The target was an intradiol ring-cleavage dioxygenase domain-containing protein from Actinoplanes, and the sequence used may represent a single domain of it.

Target sequence: MTATLSLDRPAERAHGVPLTVRLRLLSTGSGRPMPGYAVSLWHCEQPEVAWQTADPTGWVSFPSSFPDAGAGRWPHVHFEVFSAAGDRLHTAQLALPGDACATAFGRRHVSGHTLATDSCFTGGWALEIASVTGDAARGLVATRTVGV

The site comprised strands bearing aromatic and polar side chains, together with neighbouring loops, one of which carried Asp87 and Arg88. The binder was a 125-residue nanobody, numbered here sequentially rather than by an antibody scheme.

Starting design: QVQLQESGGGLVQAGGSLRLSCTTSGFKRPIYTMSWFRQAPGEEREFVGAIVMKGDKTYYADSVKGRFTISRDNAKNTFYLQMNSLKTEDTAVYYCAAARDNPKDLGDPDEYDYWGQGTQVTVSS

In silico complex, binder last:
Amino acid sequence: MTATLSLDRPAERAHGVPLTVRLRLLSTGSGRPMPGYAVSLWHCEQPEVAWQTADPTGWVSFPSSFPDAGAGRWPHVHFEVFSAAGDRLHTAQLALPGDACATAFGRRHVSGHTLATDSCFTGGWALEIASVTGDAARGLVATRTVGV
Amino acid sequence: QVQLQESGGGLVQAGGSLRLSCTTSGFKRPIYTMSWFRQAPGEEREFVGAIVMKGDKTYYADSVKGRFTISRDNAKNTFYLQMNSLKTEDTAVYYCAAARDNPKDLGDPDEYDYWGQGTQVTVSS
């Protein structure tokens, strides 16, 4: 008997698990923080865009929620970085690692999709992989240092 | 595949109000700047106003300042132009336009990547 497998579920929902996204903007040339630079952050297929401006130490912090993994997408958020003058400098997606996904969904596995199959991915997107701490009860914190 | 569609135009008496809508679709990235332009017959396109999404800042041409208001509803992918105290000189085809980047000159039509087809507003005395 050949097993028929449904490897992807229609959607995996995090059910509002809090996720704080913290990015630190550093110059690739000097390693110094980039205060006053702006970051836009959004979830795939959601129209809302959050904006934050980097503080004197180069940090932005976004209160958010853990992204859904359904429809063949790996859990991620999108962001772009702009200079203080408004020039686009970096276009990326922030991927959440598998153990963070297991914590958020209450399971140990996540949809088997890759970035190549992500319907929100367009050419020219950089991949940033977050470090994640915390738990579902206190909320998760995704952290990444971003060179610009 | 990116599309903008204006609606809400029509005939209105001077002193009246209209609300125009611009519905967006097909965008893979957020729209960061949305503008309204208008064009009367035989004239060049004229800047009416813009909204810059960072900070929800709005800008208006002097001729409409205080009478027109731009707003948005991200849940509906829709941008609005509320036009109050309309004058006969407001008669024009109104266009919405979107920029992928932040325009250096909000009033320069060449800074905008996407345009709607236009909706007619006619203000009668």

In the starting CDR1, Arg29 formed a salt bridge with target Glu80, Pro30 rested on target Trp42 and Val49, and Tyr32 hydrogen-bonded to target Ser40 and Glu80. Lys54 of CDR2 lay against target Ala38 and Trp51, while Asp101 and Lys104 of CDR3 paired with target Arg88 and Asp87, respectively.

Each round edited the working design, the best so far, and was compared with it. All structures, and every gain, loss or neutral effect, were computational estimates rather than measurements.

## Round 1: R100D

The CDR3 edit R100D was superior by the score and became the working design. Binder Arg100 had hydrogen-bonded through its backbone to target Arg88, but had also placed two positive charges close together. Aspartate kept the bond and turned the likely repulsion into a salt bridge, which probably explained the gain, although binder Lys54 lost its packing on target Ala38.

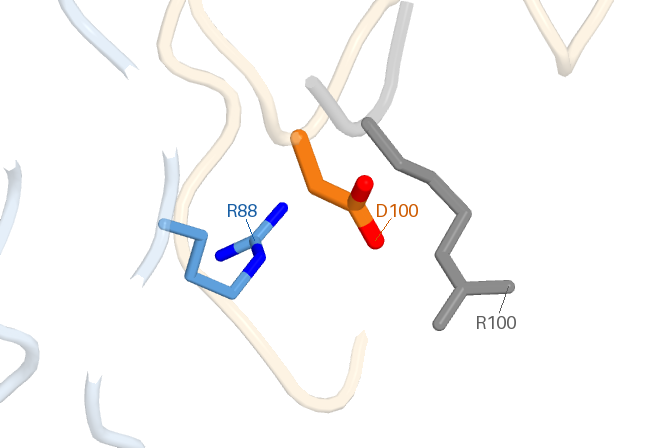
R100D is shown beside target Arg88, with the old side chain in gray, the new one in orange and the target in blue. Throughout, dashed lines are the polar contacts of just the one model drawn; a bond that most other predictions lack is treated as absent in the text.

## Round 2: K54L

K54L, in CDR2, was about level by the score and was not kept. Lysine had packed on target Trp51, and leucine reached Ala38 as well. Other contacts formed elsewhere, while binder framework residue Asn74 lost a hydrogen bond to target Glu48, with no net benefit.

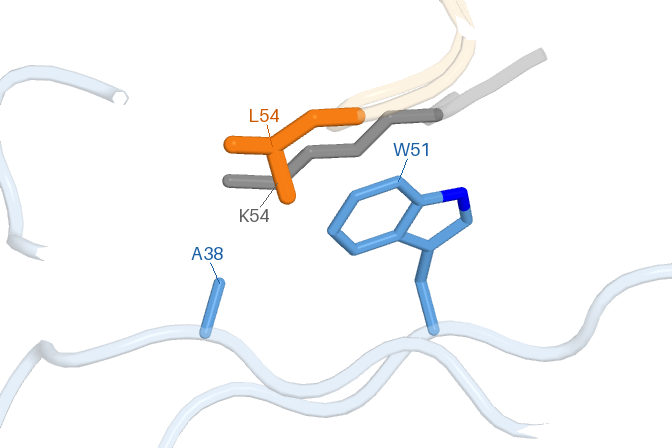
K54L is shown with target Ala38 and Trp51.

## Round 3: P103V

With P103V in CDR3, the design was superior by the score, and the edit was carried forward. Neither residue made a lasting contact with the target. Nearby, however, binder Asp101 gained packing on target Arg88, and binder Asn102 gained packing on target Phe82 and a hydrogen bond to the Gly86 backbone. Removing proline's constraint may have let the loop settle better, despite the loss of the binder's Asp100 salt bridge and Asn74 hydrogen bond.

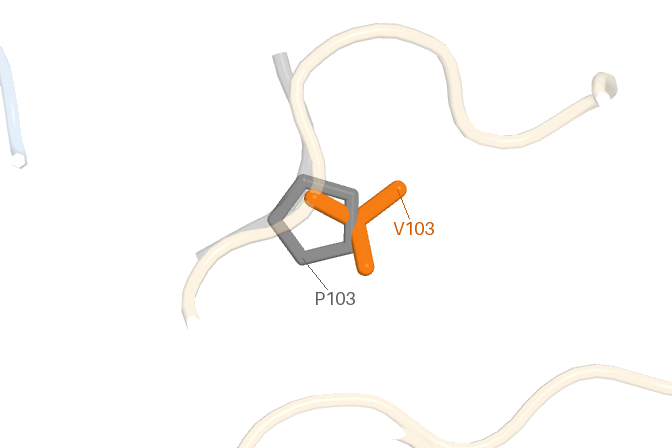
P103V is shown with no target residue near enough to draw.

## Round 4: D101R

The CDR3 charge reversal D101R proved inferior by the score and was dropped. Aspartate had packed against target Arg88 and formed a salt bridge with it, whereas arginine only grazed it. Binder Asn102 also came away from target Phe82. Loss of the complementary charge was the likely cause.

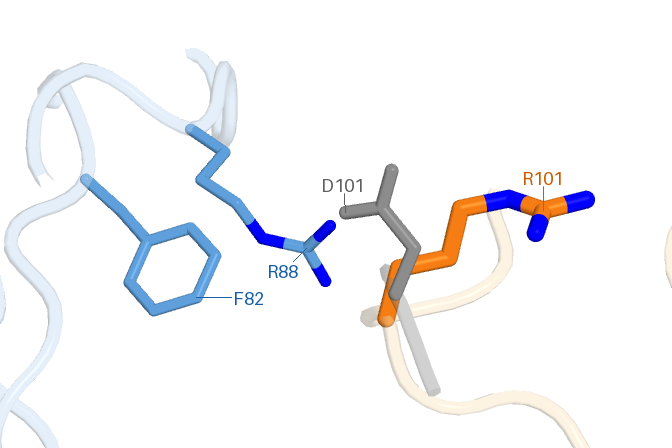
D101R is shown with target Phe82 and Arg88.

## Round 5: M53L

M53L, in CDR2, was inferior by the score and was set aside. Methionine had only brushed target Val49 and Trp51, while leucine packed on Val49. This closer contact did not explain the decline.

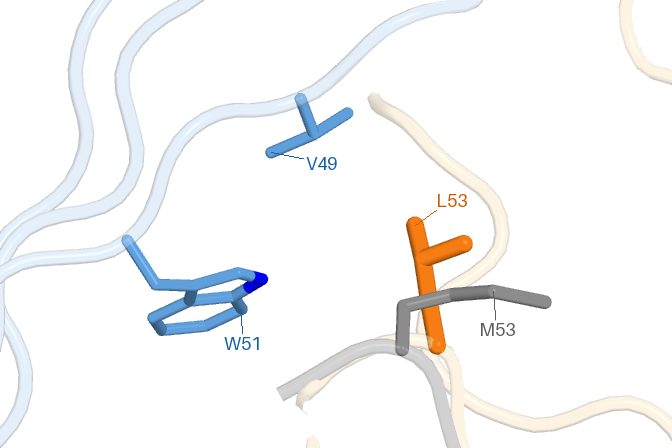
M53L is shown with target Val49 and Trp51.

## Round 6: K54L

K54L, now made in a design containing P103V, was far inferior by the score and was not kept. Leucine lay on target Trp51 as lysine had, and binder Tyr32 gained packing on target Glu80. The contacts offered no reason for the drop, but the contrast with round 2 suggested a dependence on the surrounding sequence.

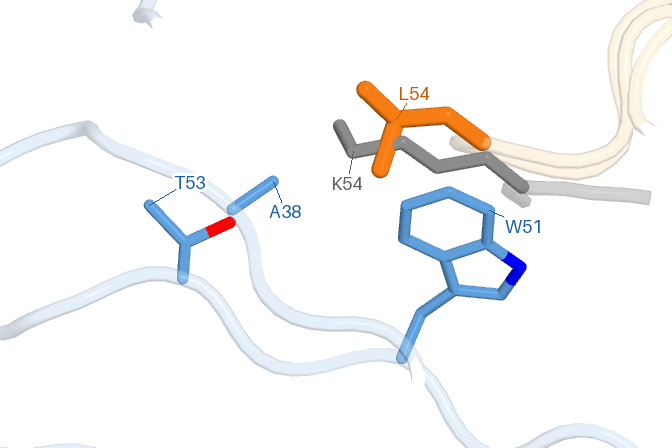
K54L is shown with target Ala38, Trp51 and Thr53.

## Round 7: V52K, M53L and K54L

Together, the CDR2 edits V52K, M53L and K54L were superior by the score, and all three entered the working design. Binder position 52 had no persistent target contact before or after. Binder Leu53 replaced methionine's glancing contacts with packing on target Val49 and Trp51 and a backbone hydrogen bond to Trp51. Binder Leu54 covered target Ala38 and Phe82 in addition to Trp51.

Elsewhere, binder Asn74 bonded to the backbone of target Val49, binder Tyr32 exchanged packing on target Trp51 for Glu80, and binder Asn102 left target Phe82. The leucines plausibly suited this hydrophobic patch. However, neither had helped alone and V52K was never isolated, so the gain could be credited only to the combination.

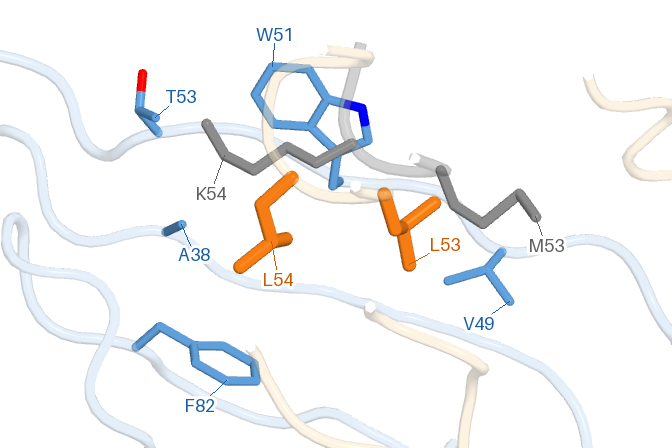
M53L and K54L are shown with target Ala38, Val49, Trp51, Thr53 and Phe82.

## Round 8: N102S

The CDR3 edit N102S gave a design inferior by the score and was discarded. Asparagine had packed on target Gly86 and hydrogen-bonded to its backbone. Serine, probably too short to do the same, scarcely reached it, and binder Lys104 lost its salt bridge with target Asp87.

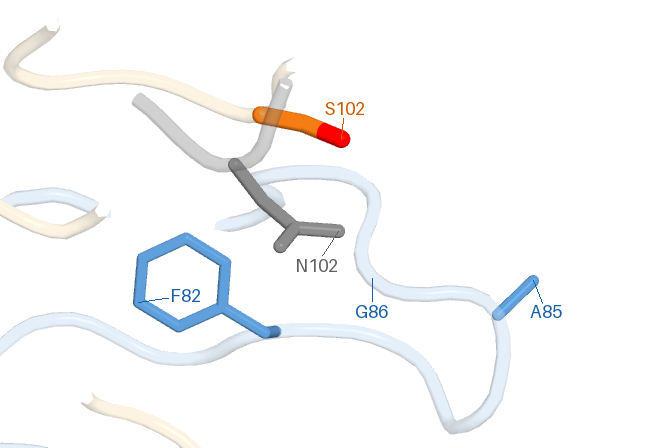
N102S is shown with target Phe82, Ala85 and Gly86.

## Round 9: R29Y

R29Y, in CDR1, was far inferior by the score and was rejected. Arginine had packed on target Trp42, Glu80 and Arg88 and paired with Glu80. The variant could not be placed reliably on the target, so its contacts were unknown. Arginine's reach and salt bridge presumably outweighed its proximity to the like charge of Arg88.

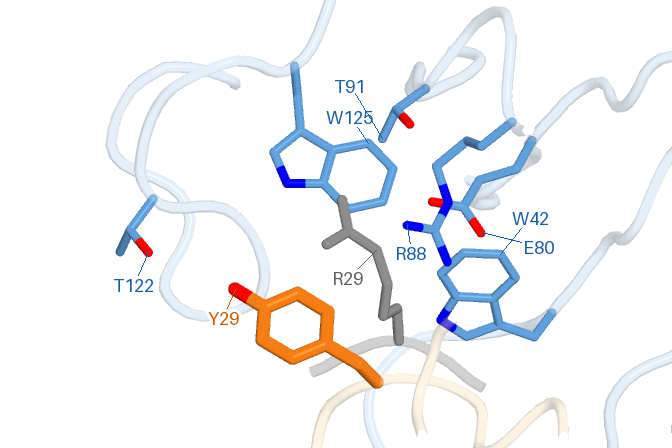
R29Y is shown with target residues including Trp42, Glu80 and Arg88.

## Round 10: Y32F

Y32F, also in CDR1, left the design far inferior by the score and was not retained. Tyrosine had packed on target Ser40, Glu80 and Phe82 and hydrogen-bonded to the first two. The variant's modelled position was uncertain, but because phenylalanine lacks only the hydroxyl, those hydrogen bonds were probably central to the interface.

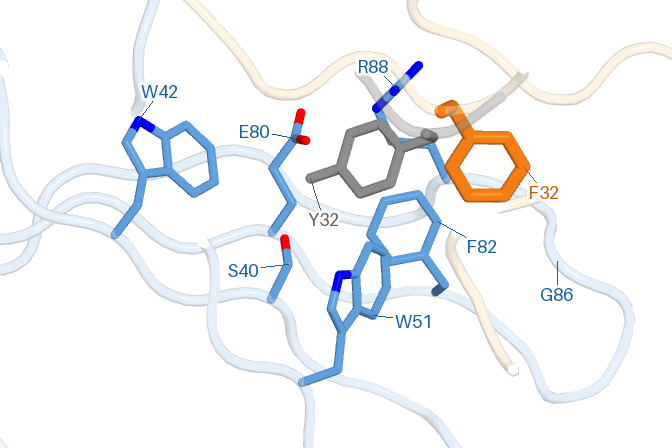
Y32F is shown with target residues including Ser40, Glu80 and Phe82.

## Round 11: Y32A, L53R and L54I

Combining Y32A in CDR1 with L53R and L54I in CDR2 was far inferior by the score, and the working design stood. No dependable complex was predicted. The edits removed the tyrosine's ring and hydroxyl and replaced both leucines on the patch around target Trp51. Round 10 suggested that losing tyrosine might have sufficed, but the effects could not be separated.

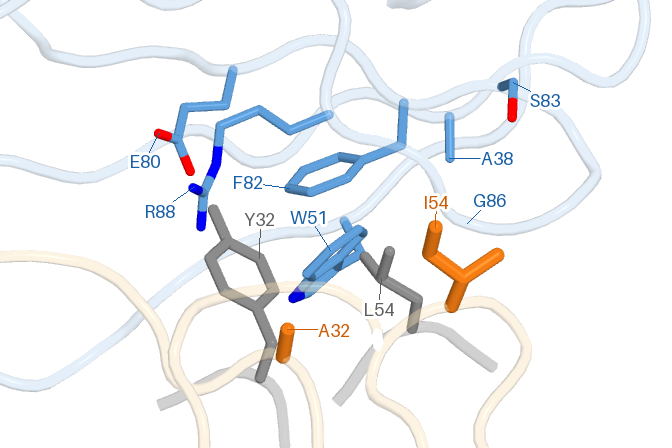
Y32A and L54I are shown with target residues including Ala38, Trp51, Glu80 and Phe82.

## Round 12: D56N

The CDR2 edit D56N was comparable to the working design by the score and was not adopted. Aspartate had packed on target Trp51, which asparagine met only lightly. Neither that contact nor the charge appeared to matter much.

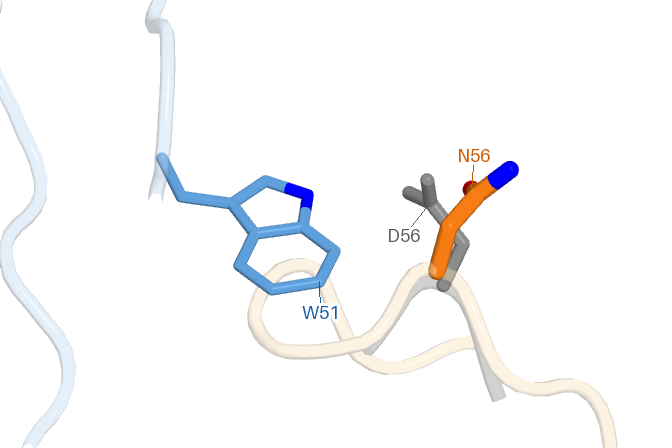
D56N is shown with target Trp51.

## Round 13: D100N

D100N, in CDR3, was inferior by the score and was dropped. The backbone hydrogen bond to target Arg88 survived, but binder Arg29 lost packing on target Glu80 and Arg88, as did binder Leu54 on target Ala38. As in round 1, negative charge near Arg88 seemed useful, even though Asp100 no longer formed a salt bridge.

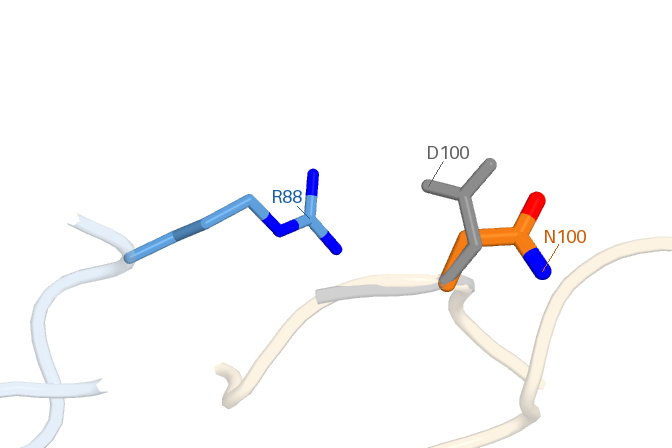
D100N is shown with target Arg88.

## Round 14: L53F

After L53F in CDR2, the design was inferior by the score, so leucine stayed. Phenylalanine kept the backbone hydrogen bond to target Trp51 but lost the packing on Val49 and Trp51. Binder Leu54 also left target Ala38, and binder Asn74 lost its bond to target Val49. The larger, rigid ring may have fitted the patch poorly.

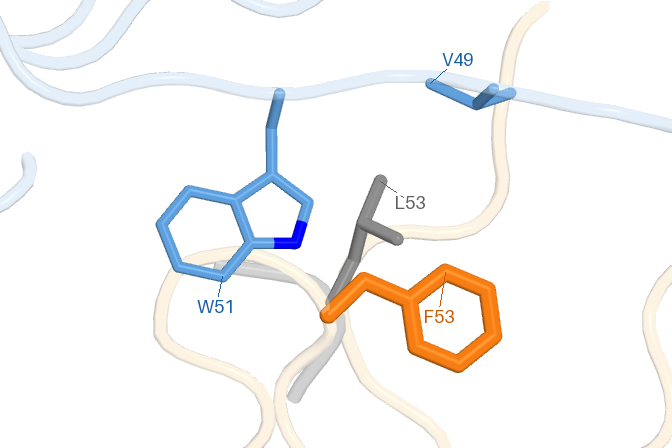
L53F is shown with target Val49 and Trp51.

## Round 15: R29S, P30A and D100T

R29S and P30A in CDR1, made with D100T in CDR3, were far inferior by the score and were rejected. The original residues had engaged target Trp42, Val49, Glu80 and Arg88, whereas the variant had no trustworthy placement. Lost charge and packing would fit rounds 9 and 13, but no single edit could be held responsible.

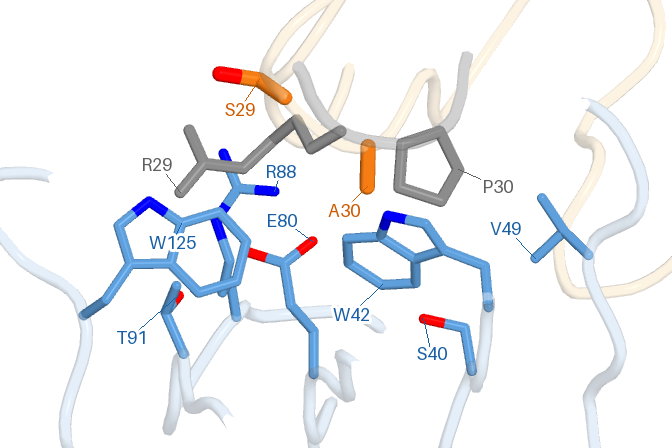
R29S and P30A are shown with the variant laid onto the earlier design's pose, near target residues including Trp42, Val49, Glu80 and Arg88.

## Final design and target preferences

The best design came from round 7. It carried V52K, M53L, K54L, R100D and P103V, was far superior to the start by the score, and had a confidently predicted interface.

Final design: QVQLQESGGGLVQAGGSLRLSCTTSGFKRPIYTMSWFRQAPGEEREFVGAIKLLGDKTYYADSVKGRFTISRDNAKNTFYLQMNSLKTEDTAVYYCAAADDNVKDLGDPDEYDYWGQGTQVTVSS

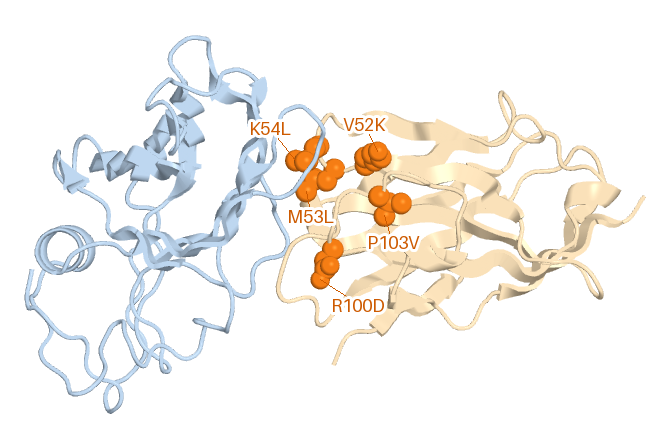
The final complex is shown with the target in pale blue, the binder in pale orange and the side chains that differ from the start as orange spheres.

In CDR1, the predictions favored arginine at position 29 to pair with target Glu80 and tyrosine at 32 to hydrogen-bond with target Ser40 and Glu80. Binder Pro30 added packing but was never edited alone. In CDR2, they favored leucines at 53 and 54 over target Ala38, Val49, Trp51 and Phe82, a benefit seen only when both arrived with binder Lys52. In CDR3, they favored aspartates at 100 and 101 beside target Arg88, asparagine at 102 to reach the backbone of target Gly86, and valine over proline at 103.

The predictions disfavored replacing binder Arg29, removing the hydroxyl at 32, placing positive charge at 100 or 101, shortening the side chain at 102, putting phenylalanine at 53, and introducing either CDR2 leucine on its own.